# Mutating a minibinder against pyridoxine 5'-phosphate synthase

A phenylalanine on a helix of pyridoxine 5'-phosphate synthase, from Pseudomonadota, marks this site, where hydrophobic helical surfaces adjoin the edge of a β-strand. The starting 64-residue minibinder pairs its first strand with that edge. All structures and binding effects here are computed estimates that await experimental confirmation.

Target: MIEKLKSLGCRVSLFMDPDPSQIERIPALGADRIELYTESYARAHERGEFDAVLAQFQEAAAAATASGLGINAGHDLNLNNLRDFRIPNLLEVSIGHAFTIDALRWGIPDTVRRYLETLSAL

Starting binder: QPPRVNAFRVPPGATEMEATFRRDEDDPDLVHITLRYLDENGERVELRAEPRLDDPVVEFELVQ

Predicted complex (target, then binder):
Amino acid sequence: MIEKLKSLGCRVSLFMDPDPSQIERIPALGADRIELYTESYARAHERGEFDAVLAQFQEAAAAATASGLGINAGHDLNLNNLRDFRIPNLLEVSIGHAFTIDALRWGIPDTVRRYLETLSAL
Amino acid sequence: QPPRVNAFRVPPGATEMEATFRRDEDDPDLVHITLRYLDENGERVELRAEPRLDDPVVEFELVQ
């Protein structure tokens, strides 16, 4: 499947939980990127005790980087929890519901600026 | 005051937006931003911007 998609010129990203052993097998499948599902990090961050979950994402990111994979992340990220989401080789983030709420409050350009400032500080 | 007040608001009836922020592969100060949402008629709207991190204003361009 993945090899056929790449032969058609598609870039392939696999959506993964932050499990290093699963990530290490991905290059043999031909994928170029992983997308880390960050809901568990967001929930831990809301509870105020997220060090262990963050470390799991950091280990996953290190495994992906060592395997030549780029890293995307998304799901339930917001201005508050993104501030602490320090993982290696993070190339892309996606913000959904939280962006809409923030944009209704501050407007789109100001909300975008706040996310850029947060990302720049990482 | 800088033109941050040139901000446009979320269009009435727009459903939840998704914003994607992607680092440029060669220039660490350049970010590719895509905003996607469905308007009140269910039509897809996509806006793009390619600001530098230190730009005071982010200008979006409508993509069909």

Each design mutates the parent, the best binder so far. Residues numbered above 64 are the target's, and lower numbers are the binder's unless marked otherwise.

## Design 1

Mutating alanine 19 to leucine, arginine 23 to leucine and valine 57 to alanine greatly weakens predicted binding. Leu19 keeps its backbone hydrogen bond to Ile95 and reaches beyond Phe99 to Val112, but Phe8 and Met17 stop packing against Ile108. The bulkier strand residue may displace these loops.

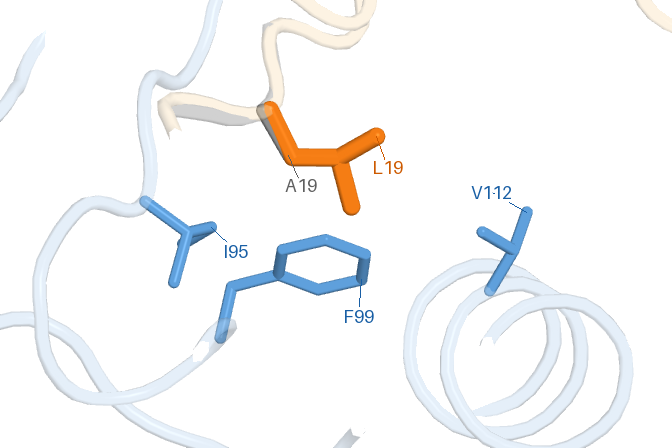
Alanine 19 to leucine near Ile95, Phe99 and Val112, with the old side chain gray, the new one orange and target residues blue. Only one of the repeated predictions is pictured each time, with dashes for its possible hydrogen bonds; the text follows the consensus of the predictions, so the two can differ.

## Design 2

The expected effect of methionine 17 to histidine, arginine 52 to aspartate and aspartate 55 to tryptophan is strongly detrimental. The parent's Met17 lies against Phe99 and Ile108, which may suit polar histidine poorly. This design cannot be placed reliably, so the cause stays uncertain.

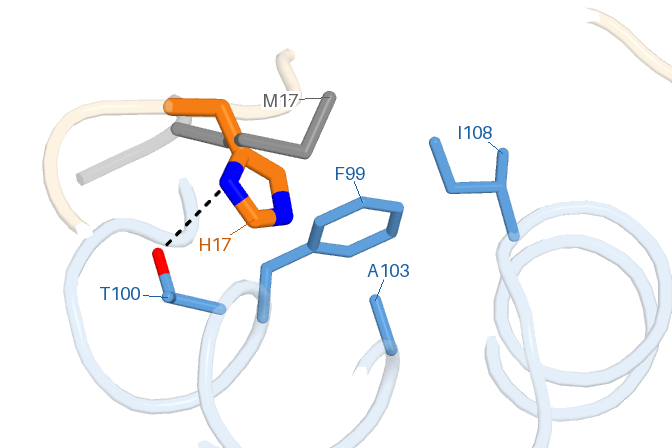
Methionine 17 to histidine near Phe99, Thr100 and Ile108.

## Design 3

With methionine 17 to leucine, alanine 19 to valine, glutamate 25 to proline and glutamate 46 to aspartate, the modelled interaction is weakened. Leu17 preserves methionine's contacts, but Val19 now touches Ile95 while Phe21 loses it, suggesting crowding. Uncharged Pro25 also forfeits salt bridges to target Arg11 and Arg33.

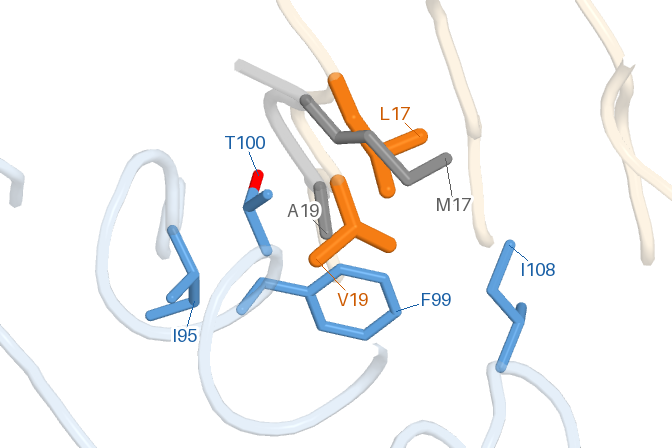
Methionine 17 to leucine and alanine 19 to valine near Ile95, Phe99 and Ile108.

## Design 4

The design carrying glutamate 18 to lysine, arginine 22 to methionine and leucine 53 to tyrosine shows essentially unchanged predicted binding. Met22 still rests against Glu92. Tyr53 adds Leu119 to its contacts but loses a backbone hydrogen bond to Arg113, perhaps an even trade. The parent stays.

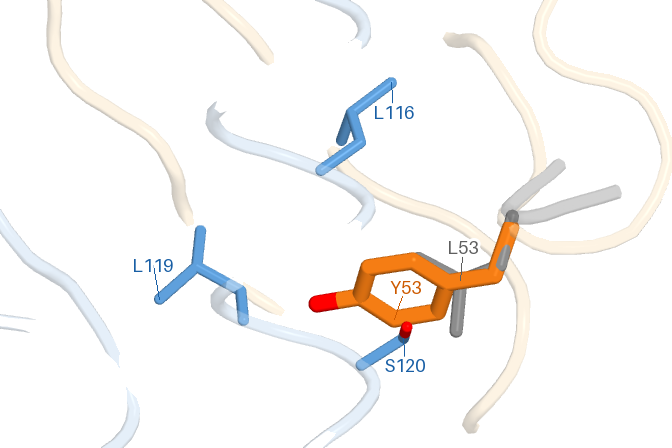
Leucine 53 to tyrosine near Leu116, Leu119 and Ser120.

## Design 5

Against the parent, valine 10 to threonine, proline 56 to alanine and phenylalanine 60 to aspartate are predicted to give a poorer binder. Loop residue 10 lets go of Ala103, Leu104 and Ile108, and residue 60 leaves Val112. Polar replacements probably suit these hydrophobic surfaces badly.

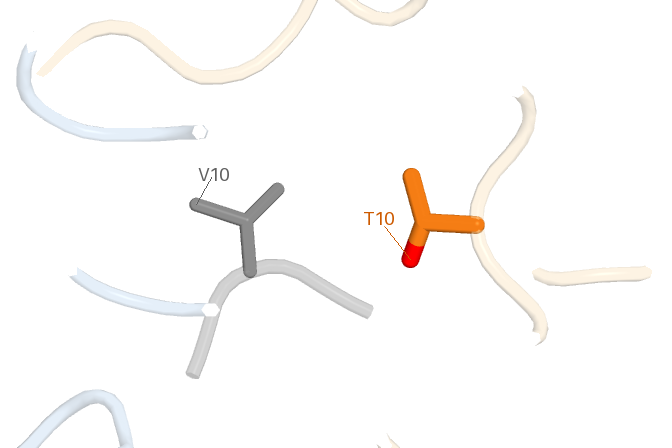
Valine 10 to threonine, with the old binder laid onto the new pose and no target residue close enough to draw.

## Design 6

Once phenylalanine 8 to aspartate, methionine 17 to phenylalanine and glutamate 18 to isoleucine are introduced, computed binding is about the same. Asp8 gives up packing on Ile108 and Pro109 but keeps the backbone hydrogen bond, so the ring appears dispensable. Phe17 retains Phe99, and the parent stands.

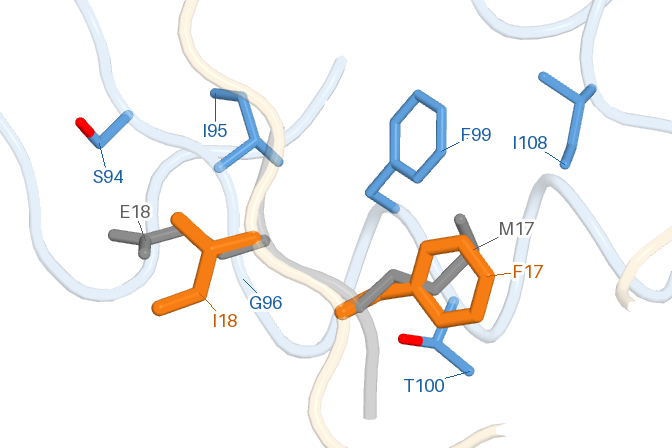
Methionine 17 to phenylalanine and glutamate 18 to isoleucine near Ser94, Phe99 and Thr100.

## Design 7

Mutating glutamate 18 to glutamine, alanine 19 to glycine, leucine 53 to glutamate and phenylalanine 60 to histidine sharply weakens predicted binding. Gly19 has no methyl group to offer Phe99, Glu53 leaves Leu116, and His60 leaves Val112. The combined loss of nonpolar packing is a likely cause.

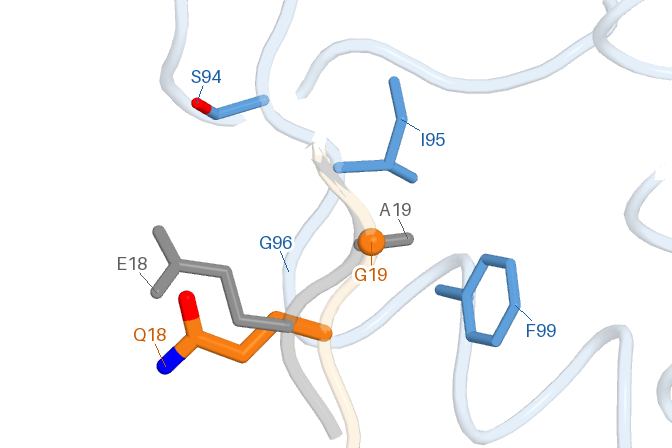
Alanine 19 to glycine and glutamate 18 to glutamine near Ile95 and Phe99.

## Design 8

The expected effect of alanine 7 to valine, phenylalanine 8 to aspartate and leucine 35 to isoleucine is beneficial, making this the new parent. Ile35, on the second strand, keeps Phe99, while Val7 and Asp8 only graze Ile108 and Pro109. The contacts do not explain the gain.

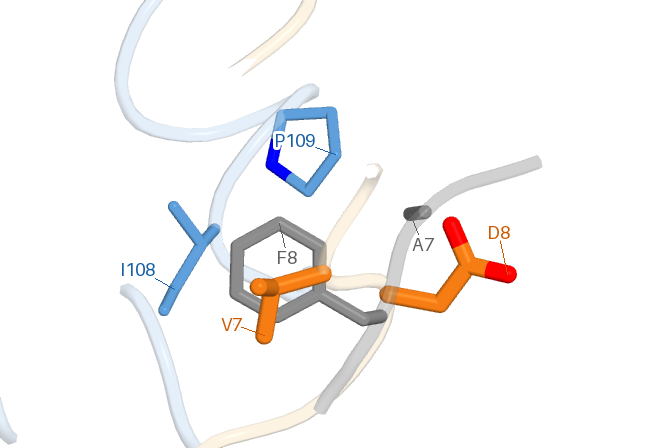
Phenylalanine 8 to aspartate and alanine 7 to valine near Ile108 and Pro109.

## Design 9

With valine 7 to alanine, methionine 17 to tyrosine, arginine 22 to tyrosine and arginine 48 to lysine, the modelled interaction is much weakened. Tyr17 keeps methionine's packing but loses the backbone hydrogen bond to Thr100. Tyr22 gains hydrogen bonds to target Arg11 and Arg33, so contacts alone hardly explain the drop.

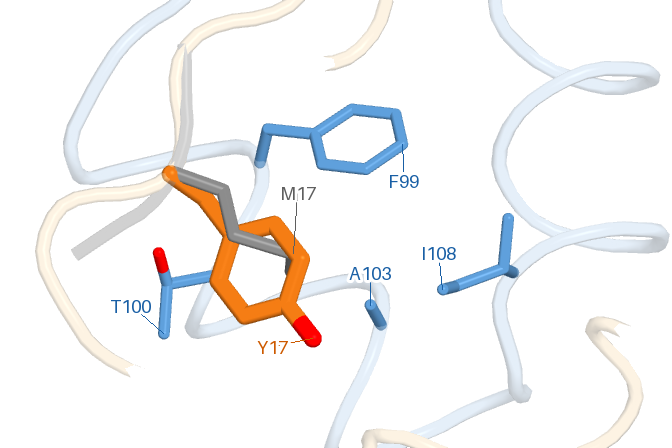
Methionine 17 to tyrosine near Phe99, Thr100 and Ile108.

## Design 10

The design carrying glutamate 16 to glutamine, phenylalanine 21 to leucine and valine 31 to glutamate shows reduced predicted binding. Phe21 nestles among Val93, Ile95, Val112, Tyr115, Leu116 and Leu119. Leucine misses Ile95 and Val112, probably underfilling this pocket. Glu31 also puts a charge against Leu116, and Gln16 leaves His97.

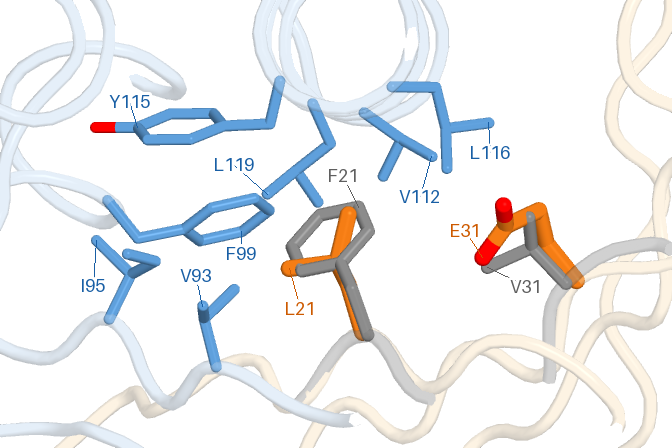
Phenylalanine 21 to leucine and valine 31 to glutamate near Ile95, Val112 and Leu116.

## Design 11

Aspartate 8 to phenylalanine, glutamate 16 to glycine and isoleucine 33 to valine are predicted to leave the binder roughly unchanged. Residue 8 regains its backbone hydrogen bond to Ile108, and Val33 trades Leu116 for Val112. Gly16 loses His97, apparently a minor contact. The parent is kept.

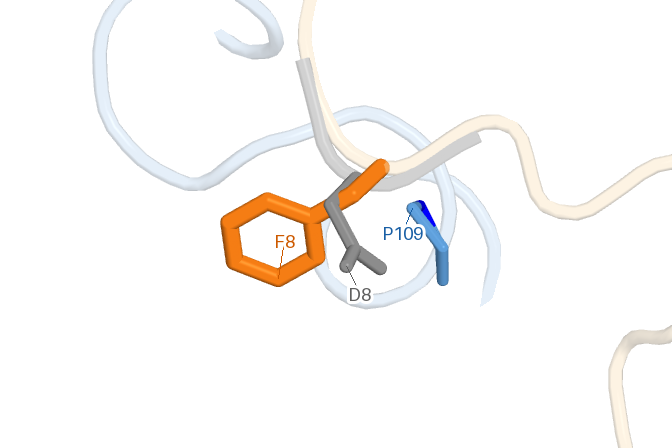
Aspartate 8 to phenylalanine near Pro109.

## Design 12

Once valine 10 to isoleucine, arginine 22 to asparagine and isoleucine 33 to valine are introduced, the binder is predicted to be tighter and becomes the parent. Ile10 adds Thr100 and Ile108 to valine's Ala103 and Leu104, plausibly covering the helical surface better. Asn22 gains a hydrogen bond to target Arg33, and Val33 shifts to Val112, so credit cannot be assigned.

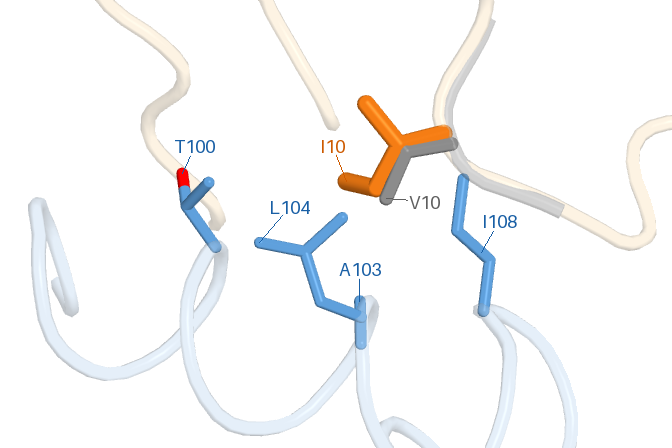
Valine 10 to isoleucine near Thr100, Ala103, Leu104 and Ile108.

## Design 13

Mutating methionine 17 to phenylalanine, glutamate 18 to isoleucine and asparagine 22 to arginine weakens predicted binding. Residue 17 moves from Phe99 to Thr100, which Ile10 loses, and Arg22 drops the bond to target Arg33. The first two mutations were tolerated in design 6, so the ring may now compete with the larger Ile10.

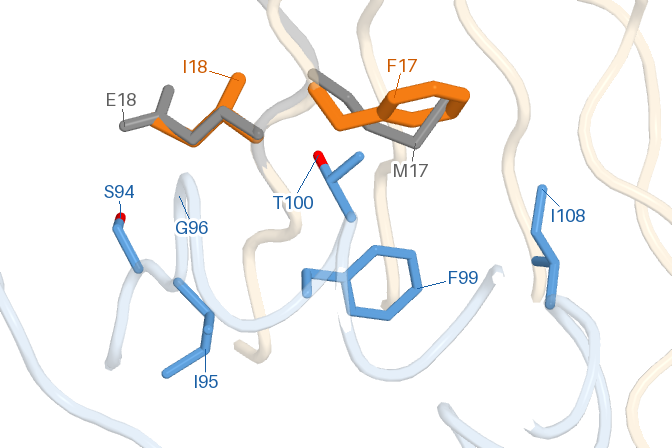
Methionine 17 to phenylalanine and glutamate 18 to isoleucine near Ile95, Phe99 and Thr100.

## Design 14

The expected effect of proline 11 to aspartate, glutamate 18 to histidine, arginine 23 to glycine and proline 51 to glutamine is strongly detrimental. Gly23 keeps its backbone bond to Leu91, and His18, like glutamate, only brushes the target. Asp8 loses its bond to Ile108 and Ile10 leaves Thr100, perhaps because removing rigid Pro11 loosens their loop.

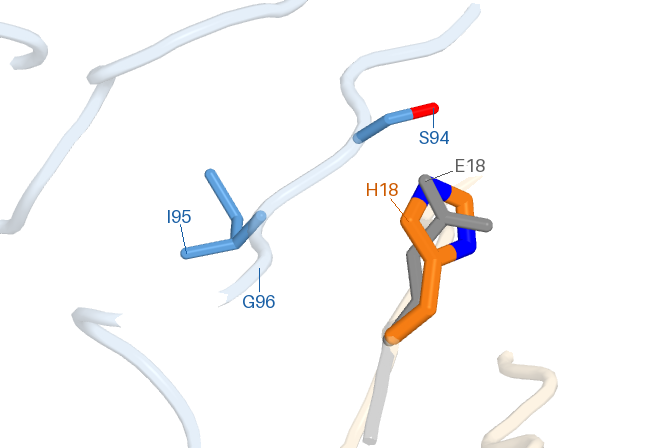
Glutamate 18 to histidine near Ser94, Ile95 and Gly96.

## Design 15

With proline 3 to arginine, glutamate 16 to glycine, asparagine 22 to arginine and arginine 23 to glycine, the modelled interaction is strengthened, giving a new parent. Residues 3 and 16 make no lasting contact. Arg22 loses target Arg33, Gly23 holds Leu91 by backbone alone, and Thr20 gains a hydrogen bond to Ser94. The gain has no clear source, but it suggests Arg22 and Gly23 alone do not account for the previous two results.

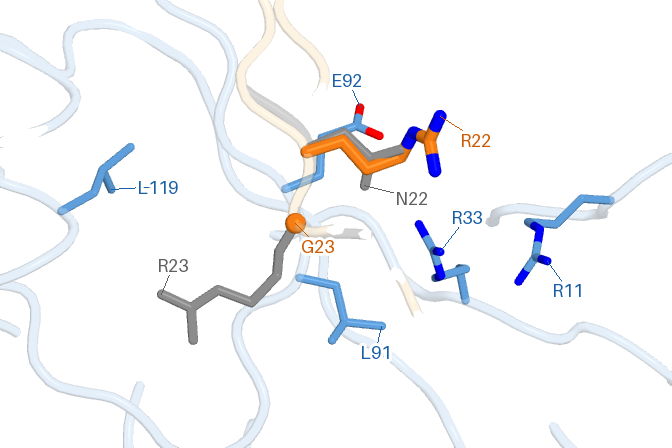
Asparagine 22 to arginine and arginine 23 to glycine near target Arg33, Leu91 and Glu92.

## Design 16

The design carrying methionine 17 to proline, phenylalanine 21 to leucine, valine 31 to alanine and leucine 53 to phenylalanine shows greatly reduced predicted binding. Leu21 keeps only Val93 and Leu116, and Ala31 scarcely reaches Leu116. Pro17 gains Thr100 and Ile108, but Ile10 leaves Thr100, Ala103 and Leu104. Both hydrophobic patches seem less well filled.

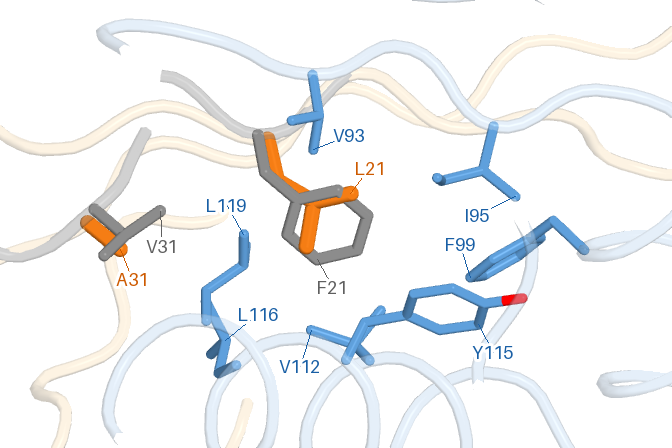
Phenylalanine 21 to leucine and valine 31 to alanine near Val93, Leu116 and Leu119.

## Design 17

Against the parent, methionine 17 to glycine, glutamate 18 to arginine and alanine 19 to serine are predicted to give a far poorer binder. Gly17 abandons Phe99, and Ser19 sets a hydroxyl against that ring. Arg18 forms a salt bridge with target Glu35, which apparently cannot compensate.

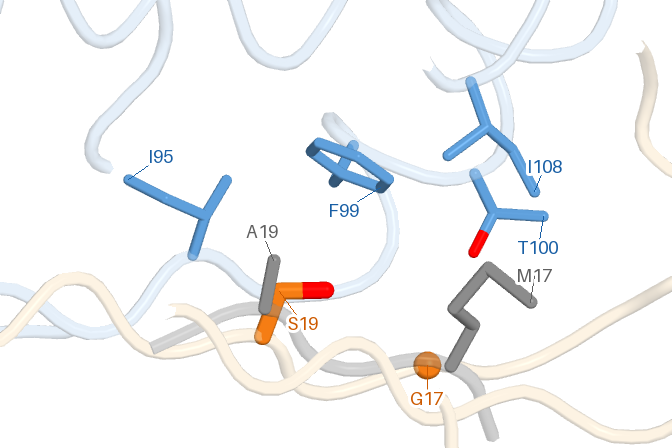
Alanine 19 to serine and methionine 17 to glycine near Ile95, Phe99 and Thr100.

## Design 18

Once isoleucine 10 to leucine, glutamate 18 to valine and phenylalanine 21 to lysine are introduced, the binder is predicted to be much weaker. No reliable pose emerges. Burying a charge in Phe21's hydrophobic pocket is a plausible cause, though Leu10 and Val18 may contribute.

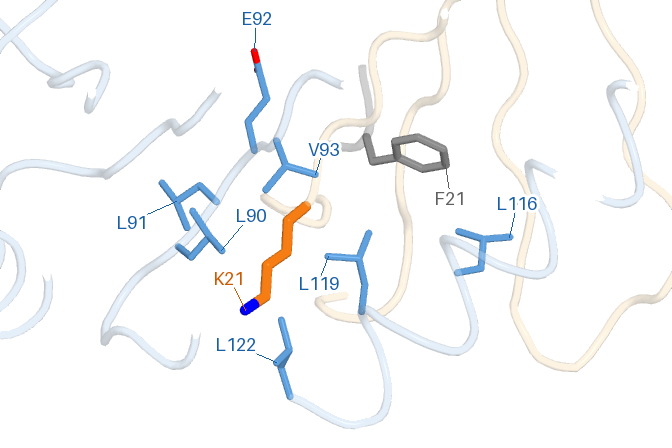
Phenylalanine 21 to lysine near Val93, Leu116 and Leu119, with the variant laid onto the earlier design's pose.

## The final binder

Design 15 is the best overall, with a confidently modelled interface and far better predicted binding than the start. It accumulates the mutations of designs 8, 12 and 15, with residue 22 back to arginine.

Final binder: QPRRVNVDRIPPGATGMEATFRGDEDDPDLVHVTIRYLDENGERVELRAEPRLDDPVVEFELVQ

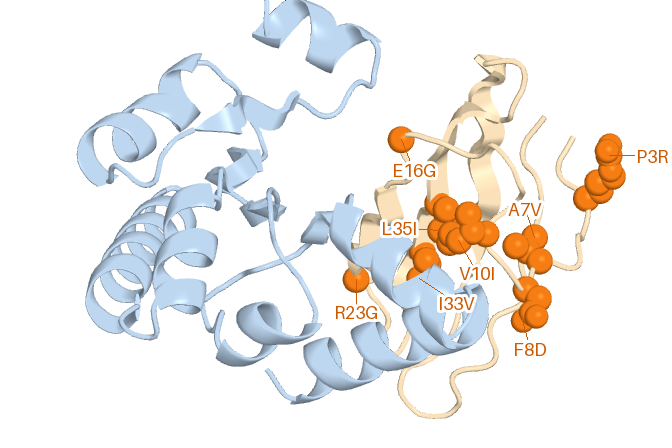
The final complex, with the target pale blue, the binder pale orange and side chains that differ from the start as orange spheres.

## What the target wants

The predictions favor a strand whose residues 19, 21 and 23 bond through their backbones to Ile95, Val93 and Leu91. They favor phenylalanine at 21 to fill the pocket, alanine at 19 against Phe99, and isoleucine at 10 across Ala103, Leu104 and Ile108. Nonpolar side chains suit 17 and 35 at Phe99, 31 and 53 at Leu116, and 33 at Val112. At the rim, Thr20 bonds to Ser94 and Glu25 pairs with target Arg11, while positions 8, 16, 22 and 23 tolerate varied side chains.

Because mutations always come in groups, these preferences are inferences. The predictions disfavor replacing Ala19 or Phe21, removing the side chain at 17, and putting polar groups on the hydrophobic patches, even when new hydrogen bonds or salt bridges appear elsewhere.